# Antibody Fv substitutions against a DUF2642 domain-containing protein

The binder covered a surface of β-strands and adjoining loops on a DUF2642 domain-containing protein from an unclassified Geomicrobium. This surface combined an aliphatic patch, a run of acidic residues and a stretch of accessible backbone. All structures were modelled, and every binding outcome was a computed prediction rather than a measurement.

Target sequence: MIRWLLKCFCFRPQTLKGLLYKKVGKQVQVFTPFGVVSGTVVAVRGDYVVQIDADDREVLTNLWKIEMINEI

Starting Fv: VH: QVQLVQSGAEVAKPGTSVKLSCKASGYTSDRFLQQWVKQRPGQGLEWIGTIFFDYDVAGYAQKFQGKATLTADKSSKTVYMHLSSLASEDSAVYYCARTDYDEKSTEAYWGQGTSVTVSS VL: DIVMTQSHLSMSTSLGDPVSITCKASQDVGSFLAWYQQKPGQSPRRLIYSTSNRAIGVPDRFTGSGAGTDFTFTISSVQAEDLAVYYCQQKFGLTRTFGGGTKLEIK

The two are predicted to dock like this:
């Protein structure tokens, strides 16, 4: 469902930010031109999302770099 | 050198509650997650819950929802676990463990454990 | 909750021999898997994180492998000090459940 919604919208940071807020606490793959960040979403801030990866490290991804997300 | 120091042993009556604490001694960041783990005598490790400090996010095992509540004091960087409605099956050693977010090779620090004994 | 199953409660081995301990997840957890050692009377110690990465100070005889639902922890040459209970723990999303543990004994 969420993946479908992202495909239906041109990626705008405000729309994506709203969808990512609903993913706080969920395991999410975030796809960027530079790779995939897999981890638990713990926060959504002004222009970035924060995930905790398998190494328990913070990964900050700018919302406008995100091409797709996938909840797993 | 970082050590996790847990509060002292608790003896409590059934139906009451206890609040356990876990604090790092030495240098520490404010960017960490901390989990709580239960171990009854002769039994395995049971994950209770994890708090992601400074993000106001916590997760709990289904078995411990309503039983355990994790909170944190930002100023002292102390994490607390409140156990409610104590029963004999809550008698156990409770460990806290911490992982800092920003380490290349993350260390997991463990507390010494806190013994909780529920007796009538 | 994701259930982690370690099918062997105990395993016996000889000094110097290899041993492998398995862990199975009830759903795909990717590489979000750690291995812990607990010696008698001690707090647990993390040996492996992210499925296959050794924590600092962990000897290279300890290795981890697997992905998805099936994970293996291996000691290539068992030493006397390896007598302990070994646990897997998944770290998928907000939950971090442990397996039931596998006790390693020396014959």
């Amino acid at each position: 469902m969420i993946r479908w919604l992202l495909k239906c919208f041109c990626f705008r940071p405000q729309t994506l930010k709203g969808l990512l807020y609903k993913k706080v606490g969920k395991q999410v793959q975030v796809f960027t031109p530079f790779g995939v960040v897999s981890g638990t979403v713990v926060a959504v801030r002004g222009d970035y999302v924060v995930q905790i990866d398998a190494d328990d490290r913070e990964v900050l991804t700018n919302l406008w770099k995100i091409e797709m997300i996938n909840e797993i | 050198q970082v050590q996790l120091v847990q509060s002292g042993a608790e003896v409590a009556k059934p139906g009451t509650s206890v609040k356990l604490s876990c604090k790092a001694s030495g240098y520490t960041s404010d960017r960490f997650l901390q989990q709580w783990v239960k171990q009854r005598p002769g039994q395995g490790l049971e994950w209770i819950g994890t708090i992601f400090f400074d993000y106001d996010v916590a997760g709990y095992a289904q078995k411990f929802q309503g039983k355990a509540t994790l909170t944190a004091d930002k100023s002292s960087k102390t994490v607390y676990m409140h156990l409610s409605s104590l029963a004999s099956e809550d008698s156990a050693v409770y460990y806290c463990a911490r992982t800092d977010y920003d380490e290349k090779s993350t260390e997991a620090y463990w507390g010494q454990g806190t013994s909780v004994t529920v007796s009538s | 909750d994701i259930v982690m199953t370690q099918s062997h409660l105990s395993m016996s081995t000889s000094l110097g021999d290899p041993v492998s301990i398995t862990c199975k997840a009830s759903q795909d957890v990717g590489s979000f898997l750690a291995w812990y050692q607990q010696k008698p009377g001690q707090s647990p110690r993390r040996l492996i994180y992210s499925t296959s990465n050794r924590a600092i100070g962990v000897p290279d005889r300890f290795t981890g492998s697997g992905a998805g639902t099936d994970f293996t922890f291996t000691i290539s040459s068992v030493q006397a000090e390896d007598l302990a209970v070994y646990y897997c723990q998944q770290k998928f999303g907000l939950t971090r459940t442990f397996g039931g543990g596998t006790k390693l004994e020396i014959k």

Binder residues are prefixed HC (heavy chain) or LC (light chain), and unprefixed residues belong to the target. Numbering is sequential along each chain rather than by an antibody scheme.

In the starting model, HC F52 and HC Y55 covered the aliphatic patch around V42. HC R31 formed a salt bridge with E58, while LC R46, LC K91 and LC R96 paired with D56. LC CDR3 lay along G25, Q27 and T40. Each trial modified the incumbent, the best design so far, and was compared with it.

## Trial 1: HC Y101T

In a word, the prediction for HC Y101T was better. The CDR3 tyrosine had rested against I52 and E58, with a main-chain hydrogen bond to E58. Threonine preserved these contacts and added a hydrogen bond to E58, and HC R31 settled against that glutamate. A smaller side chain may have suited this site better than a ring. The variant became the incumbent.

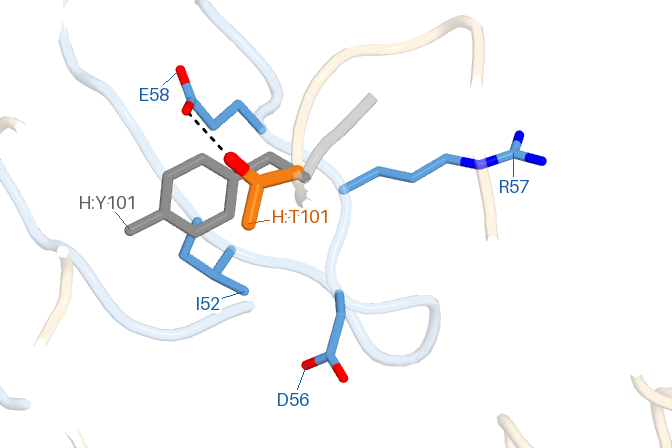
HC Y101T near I52, D56, R57 and E58, with the old side chain in gray, the new one in orange and target residues in blue. Dashes in these pictures mark polar contacts in a single prediction; the description keeps to bonds found in a majority of the models.

## Trial 2: HC V57L + LC N53K

With HC V57L + LC N53K, predicted affinity increased relative to the incumbent. The valine had only grazed V24 and V42, whereas the longer leucine lay against both. In LC CDR2, lysine turned a marginal contact with D55 into close packing and a salt bridge. LC L94 lost contact with T40. Both substitutions complemented the local chemistry, but their contributions were not separated. Both were carried forward.

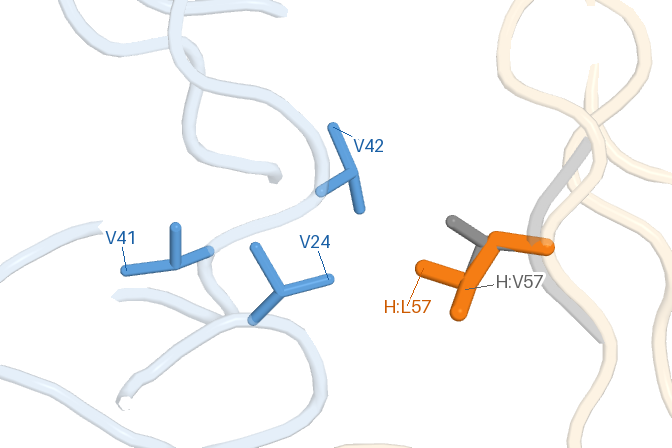
HC V57L with V24, V41 and V42.

## Trial 3: HC Y55W + HC T99Q

Carrying HC Y55W + HC T99Q, the binder was predicted to bind like the incumbent. Tryptophan retained the tyrosine's contacts with V42, A43 and V50 and its hydrogen bond to E58, and also reached R45. Glutamine lay against D56 as threonine had. The new residues seemed largely to repeat the roles of the old, and neither was kept.

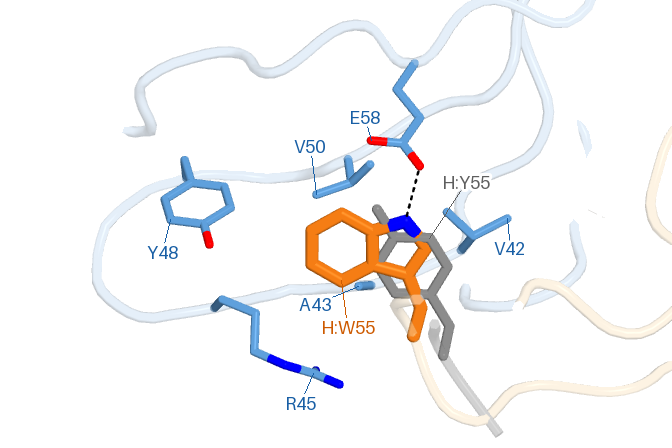
HC Y55W with V42, A43, R45, Y48, V50 and E58.

## Trial 4: HC T99Y

The predicted effect of HC T99Y was neutral. The ring, like threonine, contacted only D56. The LC R46 salt bridge to D56, which had lapsed since the starting model, reappeared, while HC R31 and LC K53 lost packing against E58 and D55, respectively. Extra bulk brought no evident benefit, and the incumbent stood.

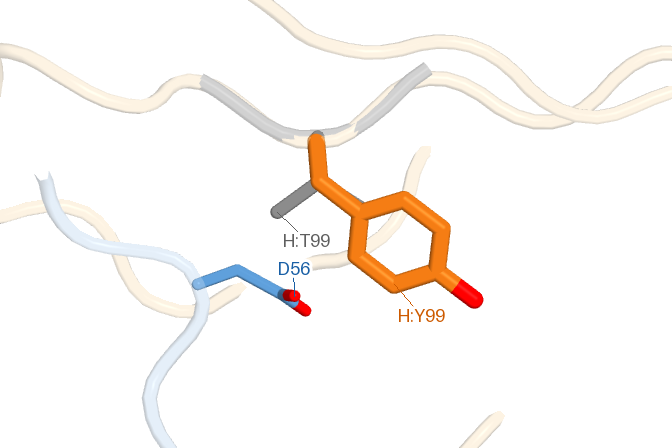
HC T99Y beside D56.

## Trial 5: HC T28S + LC F92M + LC L94N

For HC T28S + LC F92M + LC L94N, predicted affinity fell below that of the incumbent. Neither residue at HC 28 engaged the target consistently. LC F92 had lain against Q27 and I72, and LC L94 against G25; their replacements instead made backbone-mediated hydrogen bonds with Q27. The lost packing may have mattered in this combination, but no single substitution could be blamed. The set was discarded.

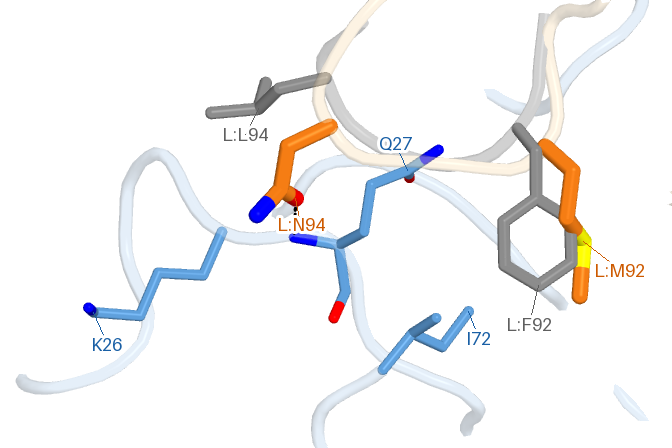
LC F92M and LC L94N with K26, Q27 and I72, the old binder superposed on the new pose.

## Trial 6: HC L33Y + HC E103D + LC F32L

Carrying HC L33Y + HC E103D + LC F32L, the binder was expected to bind less well than the incumbent. The LC F32 ring had spanned Q27, G39, D53 and A54, whereas leucine met only I52. HC Y33 left D56 for E58, bonding to its backbone, and the main chain of HC D103 bonded to the previously peripheral R57.

Although LC R46 regained its salt bridge, HC T101 lost side-chain contacts with E58 and LC S50 lost its bond to A54. The new interactions apparently failed to compensate for this rearrangement, and the incumbent was retained.

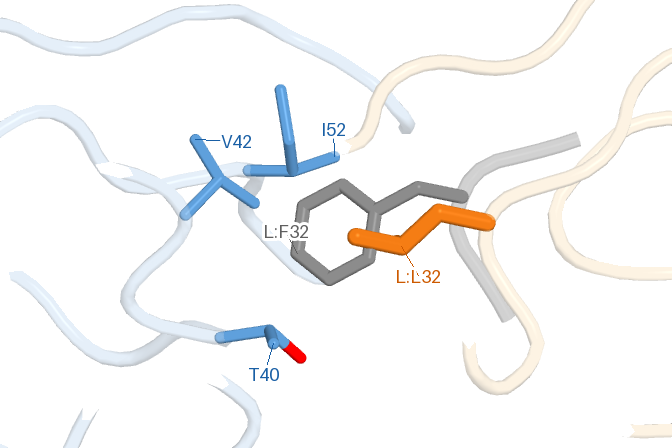
LC F32L with T40, V42 and I52, the old binder superposed on the new pose.

## Trial 7: LC K91L

LC K91L was, in a word, neutral in the prediction. Leucine gave up the lysine's salt bridge and only brushed D56, and LC S50 lost hydrogen bonds to the backbone of A54 and D55. The contacts did not explain this tolerance, although LC R96 may have supplied enough positive charge near D56. Lysine was kept.

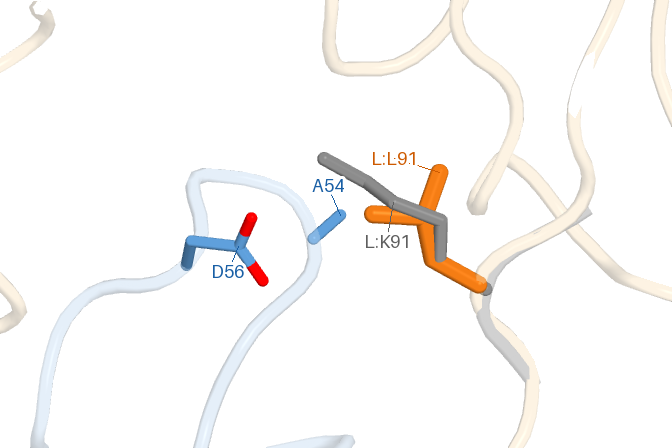
LC K91L with A54 and D56.

## Trial 8: HC D100Q + HC T101L + LC F92M

With HC D100Q + HC T101L + LC F92M, modelled affinity rose above that of the incumbent. Leucine maintained packing against I52, D56 and E58 without threonine's hydrogen bonds. HC 100 remained at the margin of D56, and methionine kept Q27 but released I72. LC R46 replaced LC R96 as a partner of D56, which also lost contact with HC L33.

Removing a negative charge near the acidic loop, or placing a more hydrophobic residue against I52, could have helped, but neither change was isolated. All three substitutions entered the incumbent.

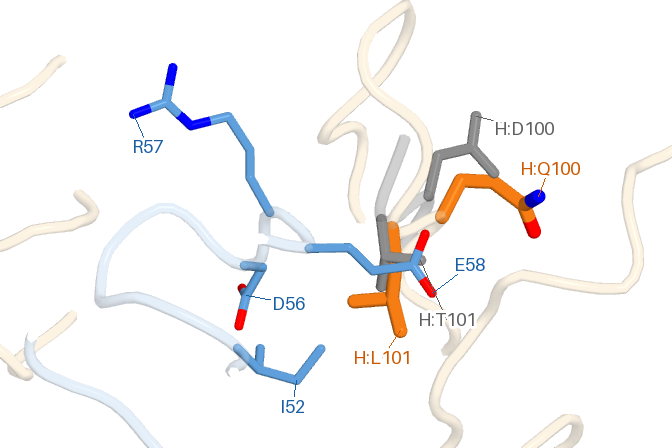
HC T101L and HC D100Q with I52, D56, R57 and E58.

## Trial 9: HC Q100H + HC L101V + LC L94H

Carrying HC Q100H + HC L101V + LC L94H, the binder was predicted to bind far worse than the incumbent. LC H94 only skimmed G25 and T40, where leucine had rested on G25, and HC R31 lost packing against E58. However, HC H100 stayed peripheral, HC V101 kept leucine's partners and restored the main-chain bond to E58, and LC R96 rejoined D56. These mixed changes did not account for so large a decline. The variant was dropped.

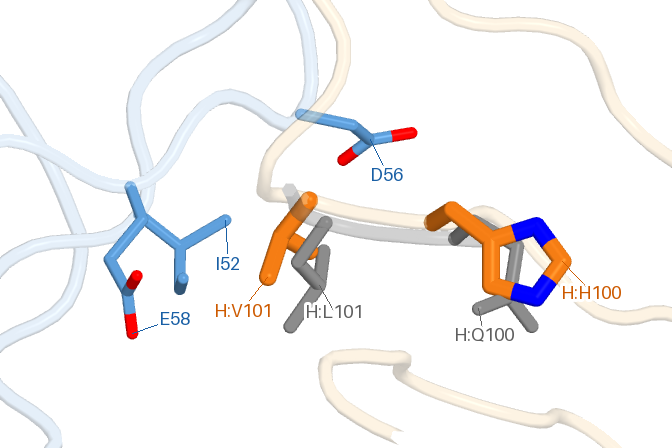
HC L101V and HC Q100H with I52, D56 and E58.

## Trial 10: HC R31P + LC S31G + LC G93P

The prediction for HC R31P + LC S31G + LC G93P was much worse. HC P31 still touched E58 but could not form arginine's salt bridge. LC G93 had hydrogen-bonded through its backbone to Q27 and T40; proline, which lacks an amide hydrogen and restricts the main chain, made neither bond. LC G31 lost serine's faint contact with A54, and LC F32 withdrew from S38, G39 and D53. Damage at both ends of the interface probably contributed, and nothing was carried forward.

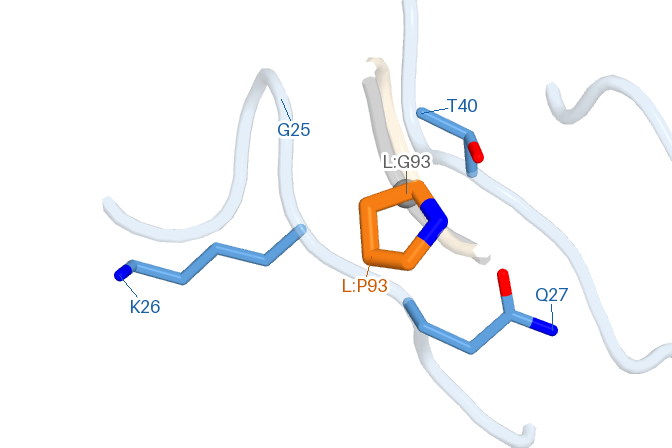
LC G93P with G25, K26, Q27 and T40.

## Trial 11: HC S105A

For HC S105A, predicted affinity matched that of the incumbent. Neither serine nor alanine made a lasting contact from this CDR3 position, so the hydroxyl appeared dispensable. The incumbent was unchanged.

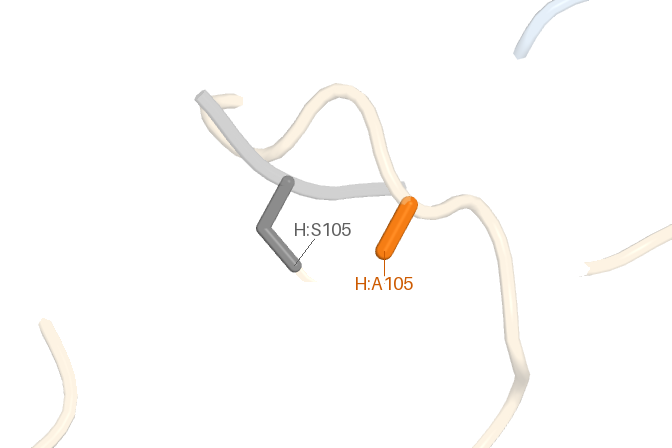
HC S105A, the old binder superposed on the new pose, with no target residue close enough to draw.

## Trial 12: HC D54Y

Carrying HC D54Y, the binder was expected to bind about as well as the incumbent. Although adjacent to HC Y55 in CDR2, neither aspartate nor tyrosine engaged the target. Exchanging a charge for a ring seemed to matter little here, and the substitution was not adopted.

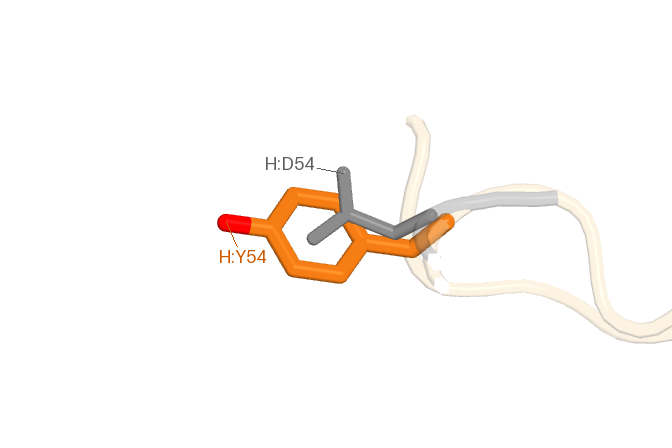
HC D54Y, with no target residue close enough to draw.

## Trial 13: LC K53P + LC L94F

LC K53P + LC L94F gave a far worse prediction. Proline abolished both the packing and the salt bridge that lysine had made with D55. Phenylalanine retained leucine's contact with G25 and added T40. The loss at D55, perhaps with strain from proline, was the more evident explanation, although a cost from the bulkier ring could not be excluded. Both were discarded.

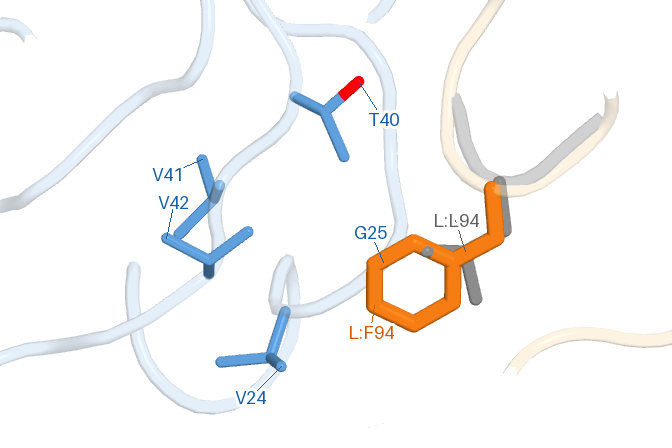
LC L94F with V24, G25, T40, V41 and V42.

## Trial 14: LC G93K

With LC G93K, predicted affinity dropped far below that of the incumbent. Glycine's backbone bonds to Q27 and T40 disappeared, and lysine made only glancing contact with Q27 and I72. HC L101 lost packing against D56 and E58, as did HC R31 against E58. New contacts from HC L33, HC L57 and LC K91 did not compensate. Together with the proline variant, this single substitution suggested that the loop needed glycine's small size or flexibility to approach the target. Glycine was retained.

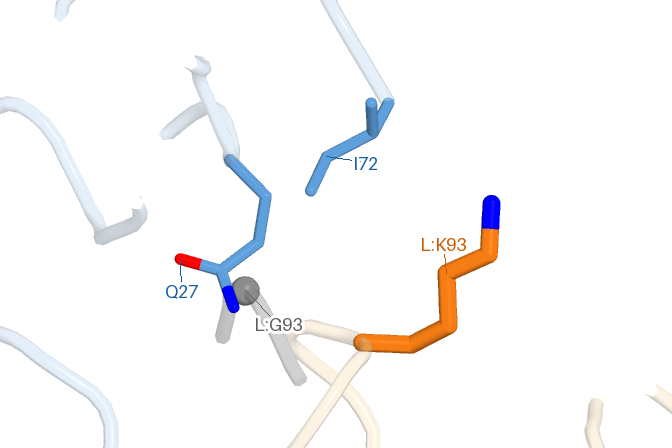
LC G93K with Q27 and I72, the old binder superposed on the new pose.

## Trial 15: HC D54G + HC A108V + LC L94N

Carrying HC D54G + HC A108V + LC L94N, the binder was predicted to bind better than the incumbent. Asparagine kept leucine's packing against G25 and added a main-chain hydrogen bond to it. HC 54 and HC 108 remained out of contact, but HC L33 gained I52, HC F52 gained T40 and HC L57 gained G25, suggesting a closer overall fit. LC L94N had also appeared in the unfavorable set of trial 5, where it bonded to Q27, so it could not be credited alone. All three substitutions were kept.

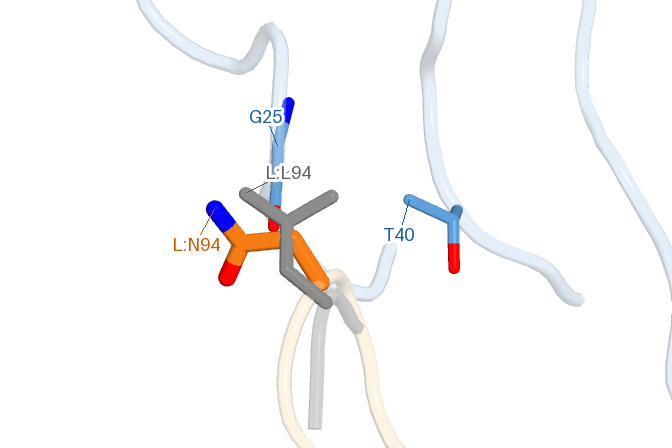
LC L94N with G25 and T40.

## Final design and target preferences

The trial 15 variant was the best overall, with a confidently modelled interface and predicted binding far better than that of the starting Fv. It carried HC D54G + HC V57L + HC D100Q + HC Y101L + HC A108V + LC N53K + LC F92M + LC L94N.

Final Fv: VH: QVQLVQSGAEVAKPGTSVKLSCKASGYTSDRFLQQWVKQRPGQGLEWIGTIFFGYDLAGYAQKFQGKATLTADKSSKTVYMHLSSLASEDSAVYYCARTQLDEKSTEVYWGQGTSVTVSS VL: DIVMTQSHLSMSTSLGDPVSITCKASQDVGSFLAWYQQKPGQSPRRLIYSTSKRAIGVPDRFTGSGAGTDFTFTISSVQAEDLAVYYCQQKMGNTRTFGGGTKLEIK

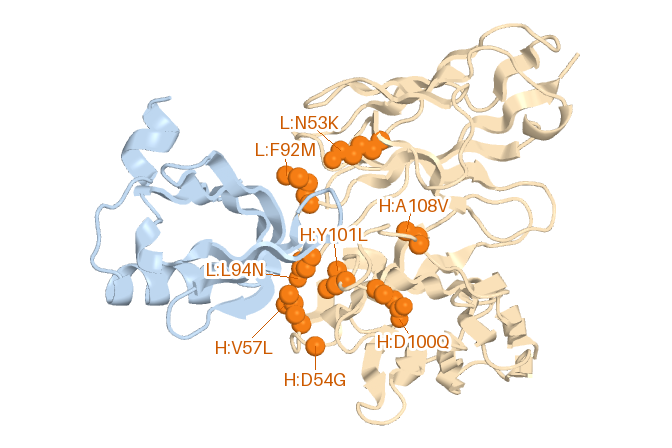
The final complex, with the target in pale blue, the binder in pale orange and side chains that differ from the start as orange spheres.

The predictions favored hydrophobic cover over V24, V42, V50 and I52, supplied by aromatics at HC 52 and HC 55 and leucines at HC 33, HC 57 and HC 101. They favored basic partners for the acidic run: LC K53 for D55, HC R31 for E58, and LC R46 and LC K91 for D56, although LC K91 was individually replaceable. Along G25, Q27 and T40, the preferred designs made main-chain hydrogen bonds from LC G93 and, in the final context, LC N94, beside a broad aromatic contact from LC F32.

Replacing LC G93 was the clearest change to avoid. Combinations that put proline at HC 31 or LC 53, or removed the LC F32 ring, were also disfavored. Larger side chains at HC 54, HC 55 and HC 99 offered no predicted advantage.